# Reading a nanobody interface on FliJ

The target is FliJ, a flagellar protein from Priestia. The binding site is a largely helical surface, and the binder is a nanobody, numbered sequentially along its chain rather than by an antibody scheme.

Target sequence: MTEKQKTRLEELMKQVVIERRSLSKKELKELHSLLAMEIAELEAQKKEANSDRFSLVVDIGFYKGMQKKVVKLQERKPLGQQLEDQIAFMEKAIQQMETESTQLKEKREQEQFYKQYEEKYNRDIDNVF

Starting nanobody: EVQLVESGGGLVQAGESLRLSCAASGSDVFINNMGWYRQPPGKQREGVAAINLFEPPLYAESVKGRFAISKANAKNTVYLQMNSLRPEDTAVYYCKVTGLLSNYWGQGTQVTVSS

The predicted pose of the binder on its target:
């Protein structure tokens, strides 16, 4: 990575971690790419026999963790969309409950019909005996 | 700027325990990892234990099962519990913060383990 790219990576990470700024889609894509480049550079250094392996393993783990965080941020819906999705979910749940209530009412009516028939049948049996 | 203050070193006998602490002060920096490194007499500095934001602690093989690193989040303080100490653990122990902006090192604390 160039010095300019390293400076940019540090700036973006600071904005996410320290300043807790919401990055744009473009900035998140840039951050993911810069993290991938740094990880690749450190992985290559780790393969060398001169063994600053402890530091490299720790740093690679951190950057991979940051990259996973960036992926999750790329997948997050805006707050407005989250509210719309929740409303849509609740509307479907209410619609399903209304359908189930209608089905329960129909089932109750069917049960009352058979109960009335059963009472008549039992009465006829009793009259024979 | 970050300043690191280590404490807890000293002279102990083999088999005993020590607890090192490192308090980090300053703003903004502490994001990558915090850890402990040591420099034995006549040898190069080596990693001992480290914590980052995303992974379980990492330990050098020579200290696994004997040393435990932990962090007090509210105090920006990292600890190294060193149990079952051996003469080969004798070293100057350094606290390190590895950040995006730079690496910061403590001044070191001497740990001496006698037979």

All structures here are computed, as is every verdict on whether binding rises, falls or holds; nothing is measured. Each step alters the parent, meaning the best design so far. Target residues are marked "target" or "FliJ", and all others belong to the nanobody.

## Step 1

In CDR2, Asn52 hydrogen-bonds to the backbone of target Val58 and lies against target Phe62, while Tyr59 only grazes target Phe54. What follows from p.Asn52Tyr with p.Tyr59Phe?

Result: Computed binding goes down, and the parent stays. The nanobody shifts, and Tyr52 touches only target Val58, without the hydrogen bond. Phe59 remains marginal. A bulky ring probably suits position 52 less than a small amide, though the changes are not tested separately.

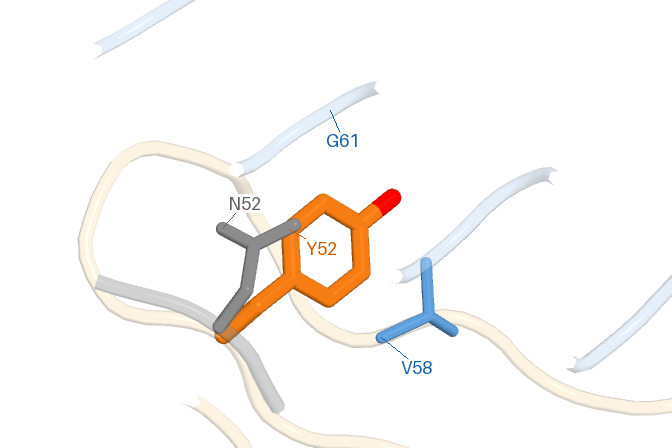
Close-up of p.Asn52Tyr by target Val58 and Gly61, with the old binder overlaid on the new pose, the old side chain gray, the new one orange and target residues blue. Only one of the repeated predictions is pictured each time, with dashes for its possible hydrogen bonds; the description keeps to bonds found in a majority of the models.

## Step 2

Asp28 in CDR1 has no stable contact, while Phe54 in CDR2 rests on FliJ's Phe62, Gly65 and Met66. How does p.Asp28Leu with p.Phe54Pro fare?

Result: The pair is predicted to weaken binding and is dropped. Leu28 reaches target Lys14, but Pro54 holds no steady contact, and Asn33, Asn52 and Leu53 each lose an interaction. Stripping a large hydrophobic group from this patch is the likely cost, and proline may also distort the loop.

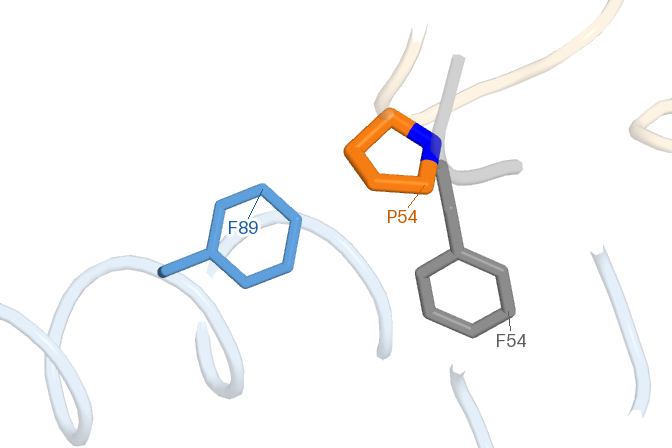
The p.Phe54Pro change with target Phe89, the old binder overlaid on the new pose.

## Step 3

Asn33 in CDR1 touches target Val58 and hydrogen-bonds to target Asp59. What happens when p.Asn33Phe accompanies p.Asp28Asn, at the uninvolved position 28?

Result: Predicted affinity is lower, so neither is kept. Asn28 stays unengaged. Phe33 retains target Val58 but cannot supply the hydrogen bond, and the pose moves. The ring may be too bulky here, although this pair cannot establish that.

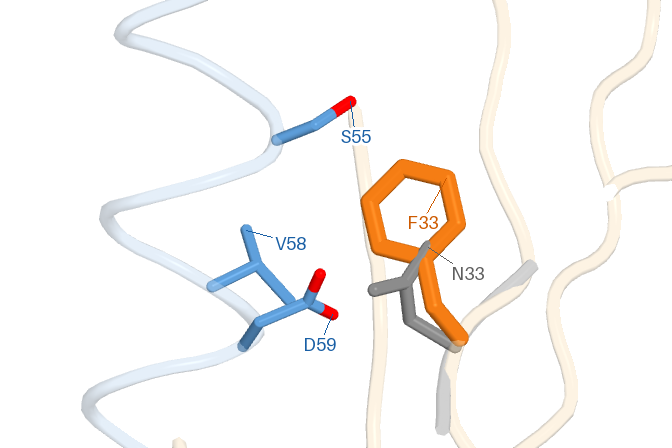
The p.Asn33Phe change near FliJ's Ser55, Val58 and Asp59, with the old binder superimposed on the new pose.

## Step 4

Phe54 covers FliJ's Phe62, Gly65 and Met66. What does p.Phe54Leu do alone?

Result: Computed binding is about level, and the parent remains. Leu54 keeps all three partners and adds target Lys69 in a shifted pose. The patch appears to accept a sizeable hydrophobic side chain whether or not it is aromatic.

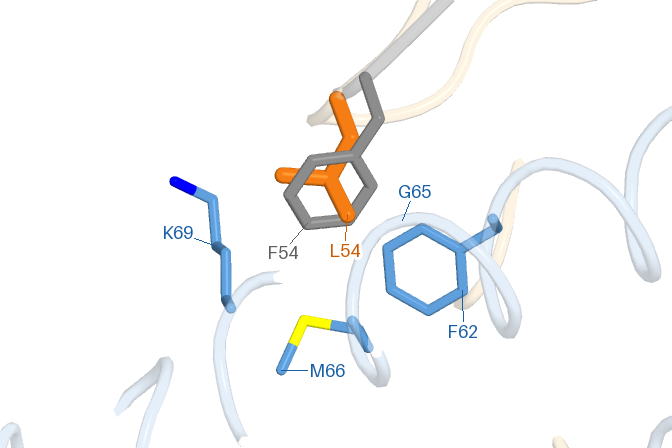
The p.Phe54Leu change beside FliJ's Phe62, Gly65, Met66 and Lys69.

## Step 5

Asn33 contacts target Val58 and bonds to target Asp59. What is the effect of removing its side chain with p.Asn33Gly?

Result: Predicted affinity hardly moves, and the change is not adopted. Gly33 makes no lasting contact, so the hydrogen bond seems dispensable. That favors bulk over the missing bond as an explanation for step 3.

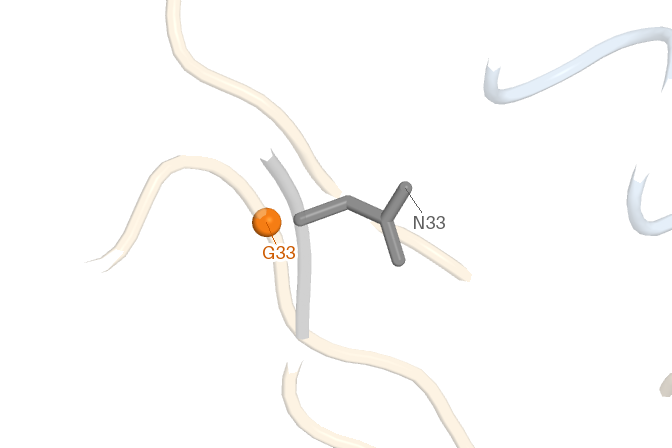
Close-up of p.Asn33Gly, the old binder overlaid on the new pose, with no target residue near enough to draw.

## Step 6

In CDR2, Glu55 lies against target Gly61, and Leu58 against FliJ's Phe54 and Val57. What comes of p.Glu55Phe with p.Leu58Glu?

Result: The design is comparable by the score, leaving the parent in place. Phe55 spans FliJ's Gly61 and Gly65, and Glu58 touches FliJ's Phe54 and Val58. Asn52 loses its backbone bond as the pose shifts. Gains and losses may cancel, or both positions may be tolerant.

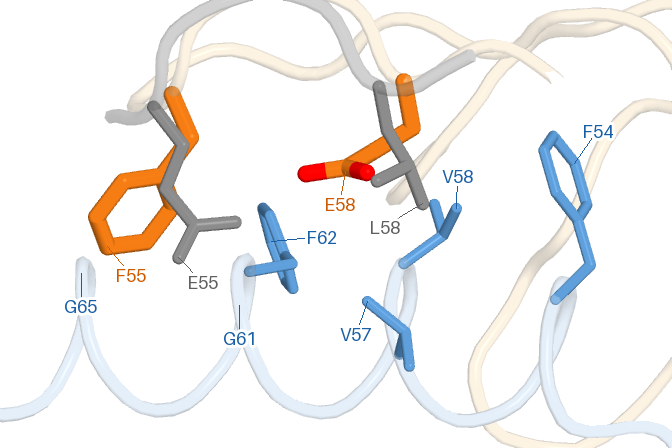
The p.Glu55Phe and p.Leu58Glu changes with FliJ's Phe54, Val57, Val58, Gly61, Phe62 and Gly65.

## Step 7

Asn32 in CDR1 leans on target Phe62. How does p.Asn32Val affect binding?

Result: It is predicted to strengthen binding, and this design becomes the parent. Val32 meets FliJ's Asp59, Phe62 and Tyr63. In the adjusted pose, Phe30 settles on FliJ's Met13 and Lys14, and the Asp28 backbone bonds to that lysine, which Leu100 releases. A compact nonpolar group plausibly suits the two aromatic rings better than an amide, which is costly to pull out of water.

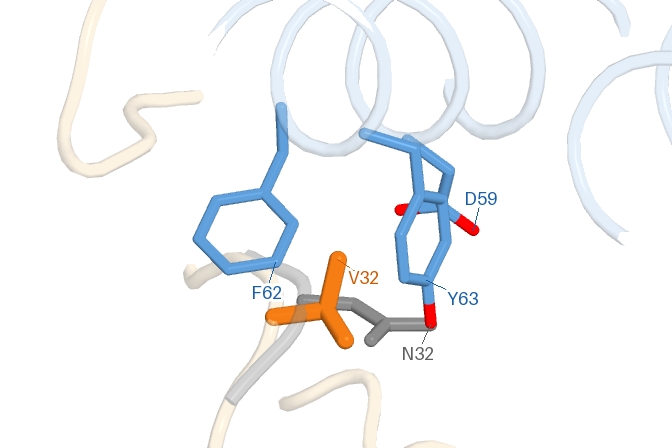
The p.Asn32Val change against FliJ's Asp59, Phe62 and Tyr63, the old binder overlaid on the new pose.

## Step 8

Asn33 bonds to target Asp59, and Asn52 to the backbone of target Val58. What do p.Asn33Arg and p.Asn52Val do together?

Result: This variant is expected to be a weaker binder and is set aside. Arg33 forms a salt bridge with target Asp59, and both new residues touch FliJ's Val58 and Phe62. However, the Asn52 bond disappears, along with the contacts Asp28 and Phe30 gained in step 7. A long side chain at 33 may displace CDR1, but the change at 52 could equally be responsible.

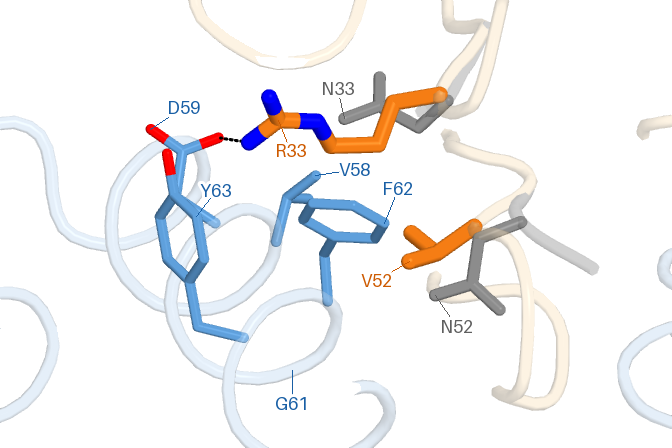
The p.Asn33Arg and p.Asn52Val changes among FliJ's Val58, Asp59, Gly61, Phe62 and Tyr63, with the old binder superimposed on the new pose.

## Step 9

Leu100 in CDR3 now contacts FliJ's Lys6, Leu9, Glu10, Met13 and Tyr63. What does p.Leu100Trp bring?

Result: Computed binding is essentially unchanged, so Leu100 stays. Trp100 spreads across FliJ's Glu10, Met13, Lys14, Val17, Ile18 and Phe62, with a backbone hydrogen bond to target Tyr63. Meanwhile Phe30 loses FliJ's Met13 and Lys14, and Asp28 loses its bond. Tryptophan seems to take over surface that CDR1 already covered.

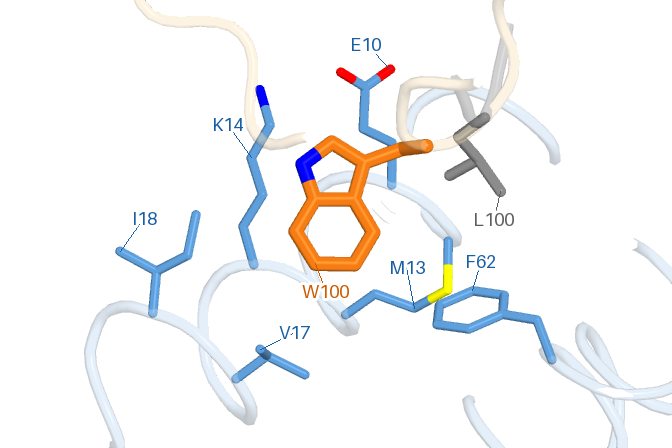
The p.Leu100Trp change with FliJ's Glu10, Met13, Lys14, Val17, Ile18 and Phe62, the old binder overlaid on the new pose.

## Step 10

Val29 in CDR1 only brushes FliJ's Glu10 and Lys14. Does p.Val29Pro matter?

Result: Predicted affinity stays much the same, and the parent is retained. Pro29 has no stable partner, and the Asp28 backbone bond to target Lys14 lapses. Neither the valine nor that bond appears essential.

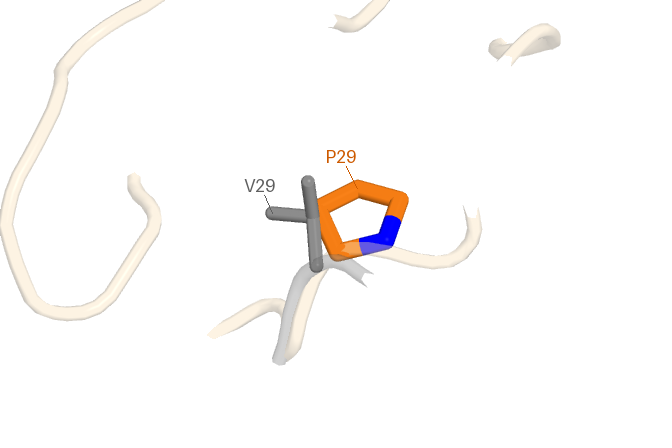
Close-up of p.Val29Pro, the old binder overlaid on the new pose, with no target residue in drawing range.

## Step 11

Ile51 in CDR2 has no steady contact, and Phe54 sits on FliJ's Phe62, Gly65 and Met66. How does p.Ile51Val combine with p.Phe54Leu?

Result: The score puts the variant alongside the parent, which stays. Val51 skims target Val58, Leu54 again keeps its patch and adds target Lys69, and Phe30 loses target Ile18. As in step 4, leucine seems an adequate substitute.

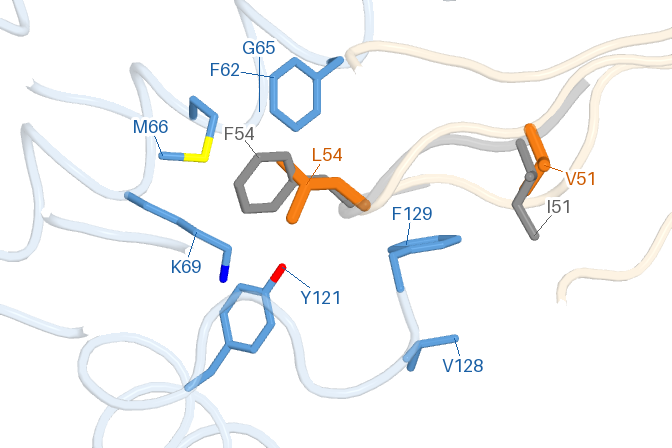
The p.Ile51Val and p.Phe54Leu changes, with target residues including Phe62, Gly65, Met66 and Lys69.

## Step 12

Leu53 in CDR2 rests on target Phe62. What happens with p.Leu53Asp?

Result: Computed binding holds about steady, and the change is not kept. Asp53 only just reaches target Phe62, suggesting that the leucine's contact contributes little.

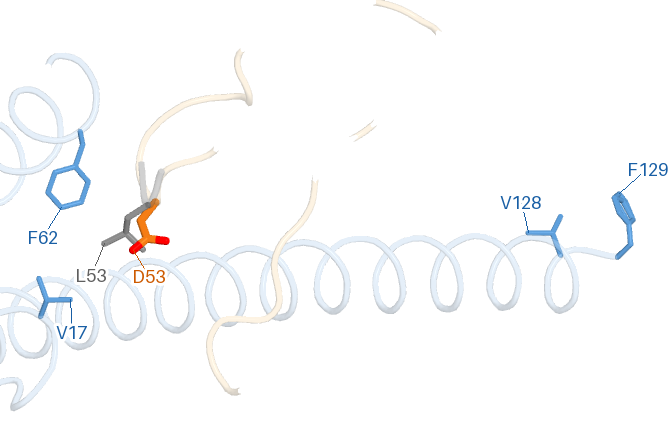
The p.Leu53Asp change near FliJ's Val17, Phe62, Val128 and Phe129.

## Step 13

Pro56 in CDR2 has no stable contact, and Thr98 in CDR3 lightly touches FliJ's Ser55 and Asp59. What follows from p.Pro56Tyr with p.Thr98Arg?

Result: The variant is inferior by the score and is discarded. Arg98 gains a salt bridge to target Asp59 and a hydrogen bond to target Tyr63, while Tyr56 finds no partner. The pose shifts, costing Asn52 its backbone bond and Glu55 its contact with target Gly61. Either arginine's bulk or the loss of proline's rigidity could unsettle CDR2.

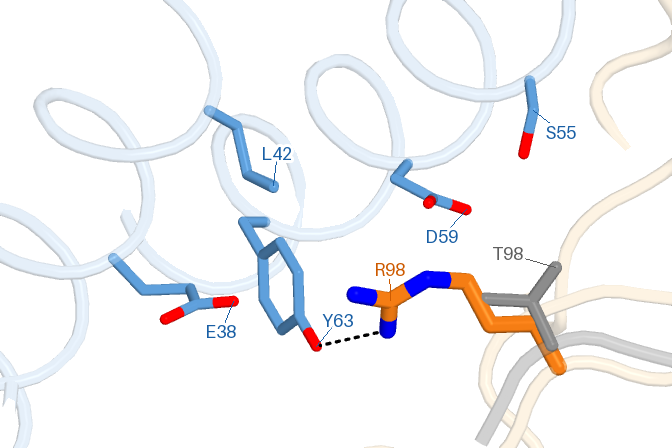
The p.Thr98Arg change with FliJ's Glu38, Leu42, Ser55, Asp59 and Tyr63.

## Step 14

Leu100 touches FliJ's Lys6, Leu9, Glu10, Met13 and Tyr63. What does its isomer do in p.Leu100Ile?

Result: Computed binding goes up, making this the new parent. Ile100 keeps the same partners except target Tyr63, so the contacts do not explain the gain. Branching closer to the backbone may give a better fit or a steadier loop.

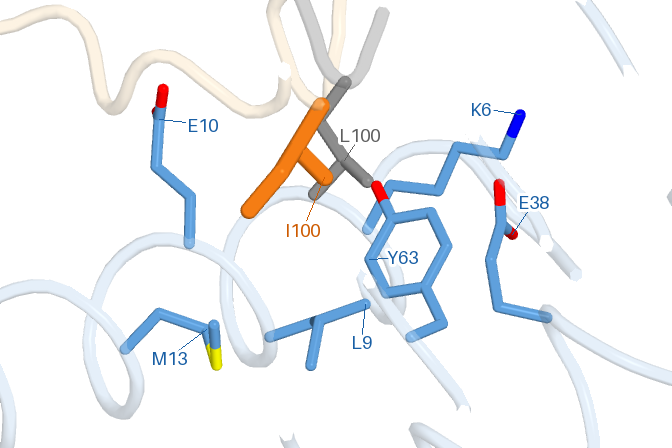
The p.Leu100Ile change with FliJ's Lys6, Leu9, Glu10, Met13, Glu38 and Tyr63.

## Step 15

Leu53 still lies against target Phe62. How does p.Leu53Arg fare?

Result: Predicted affinity is similar, so the parent stands. Arg53 touches FliJ's Val17 and Phe62 but brings its positive charge near target Arg20. Repulsion may offset the added contact, or this position may simply matter little.

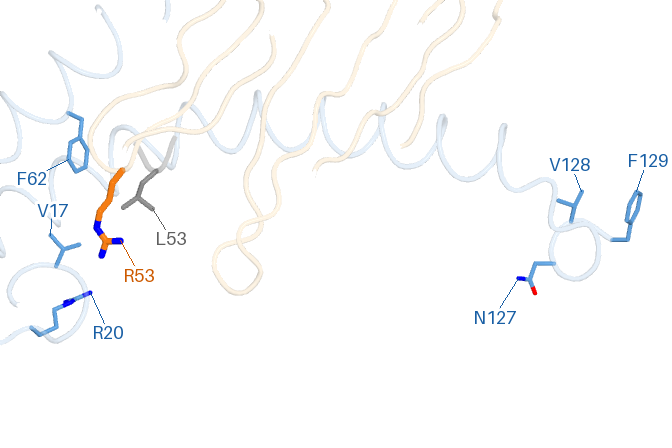
The p.Leu53Arg change, with target residues including Val17, Arg20 and Phe62.

## Step 16

With target Phe62 as Leu53's partner, what does p.Leu53Val do?

Result: The variant is expected to bind about as well and is not adopted. Val53 contacts FliJ's Phe62, Val128 and Phe129. Acidic, basic and smaller nonpolar replacements all score alike, pointing to a permissive position.

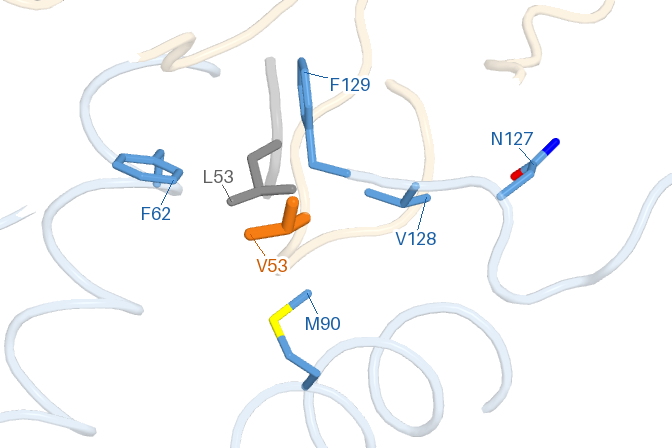
The p.Leu53Val change, with target residues including Phe62, Val128 and Phe129.

## Step 17

Asn33 touches target Val58 and bonds to target Asp59, while Leu58 now lies on FliJ's Phe54, Val57 and Val58. What comes of p.Asn33Ser with p.Leu58Tyr?

Result: The design is expected to be a stronger binder, and both changes are kept. Ser33 preserves the hydrogen bond but leaves target Val58, Tyr58 keeps the leucine's partners, and Thr98 settles against target Asp59 as the pose shifts. A smaller polar group may ease the fit, and a broad ring may cover the hydrophobic patch better. Neither can be credited alone.

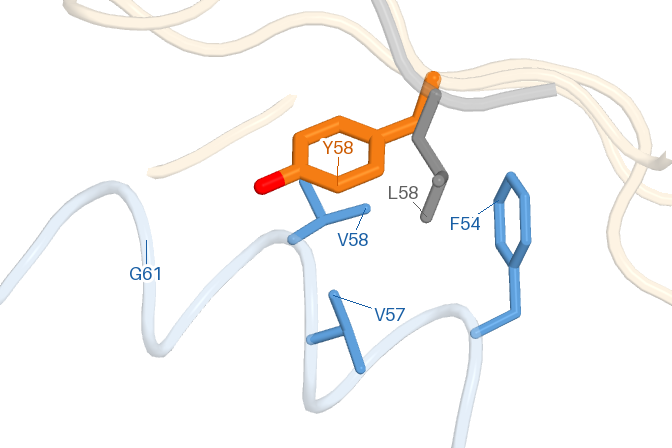
The p.Leu58Tyr change against FliJ's Phe54, Val57, Val58 and Gly61.

## The resulting design

The best design carries p.Asn32Val, p.Asn33Ser, p.Leu58Tyr and p.Leu100Ile. It is far superior to the starting nanobody by the score, and its interface is predicted with confidence.

Final nanobody: EVQLVESGGGLVQAGESLRLSCAASGSDVFIVSMGWYRQPPGKQREGVAAINLFEPPYYAESVKGRFAISKANAKNTVYLQMNSLRPEDTAVYYCKVTGILSNYWGQGTQVTVSS

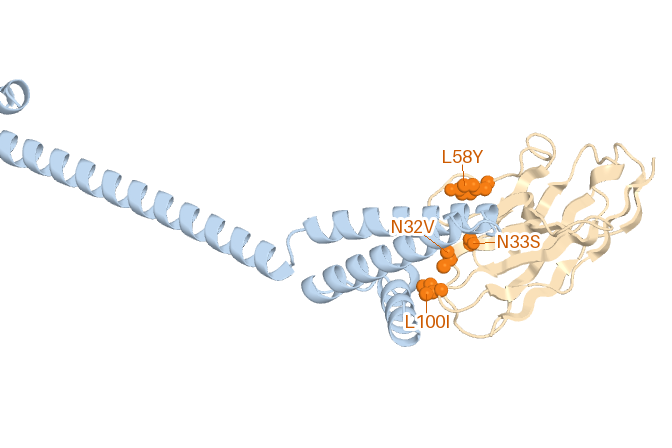
The whole final complex, with FliJ pale blue, the nanobody pale orange and side chains that differ from the start as orange spheres.

## What FliJ wants from a binder

The predictions favor nonpolar coverage of two helical stretches. Around target Phe62, they favor compact valine at position 32 and a sizeable hydrophobic residue, phenylalanine or leucine, at 54. Tyr58, introduced together with Ser33, joins Ala50 and framework Tyr37 around target Phe54. On the stretch around target Met13, isoleucine is preferred at 100, sharing the surface with Phe30.

Small polar residues supply modelled hydrogen bonds: Ser33 to target Asp59, and Asn52 to the backbone of target Val58. Neither bond seems indispensable, but both designs replacing Asn52 have lower predicted affinity. Position 53 tolerates varied chemistry, and 29 accepts proline.

The predictions argue against bulky residues at 33, proline at 54 and arginine reaching for target Asp59, although each comes only in a paired change. Extra contacts appear to offer little when they displace existing ones.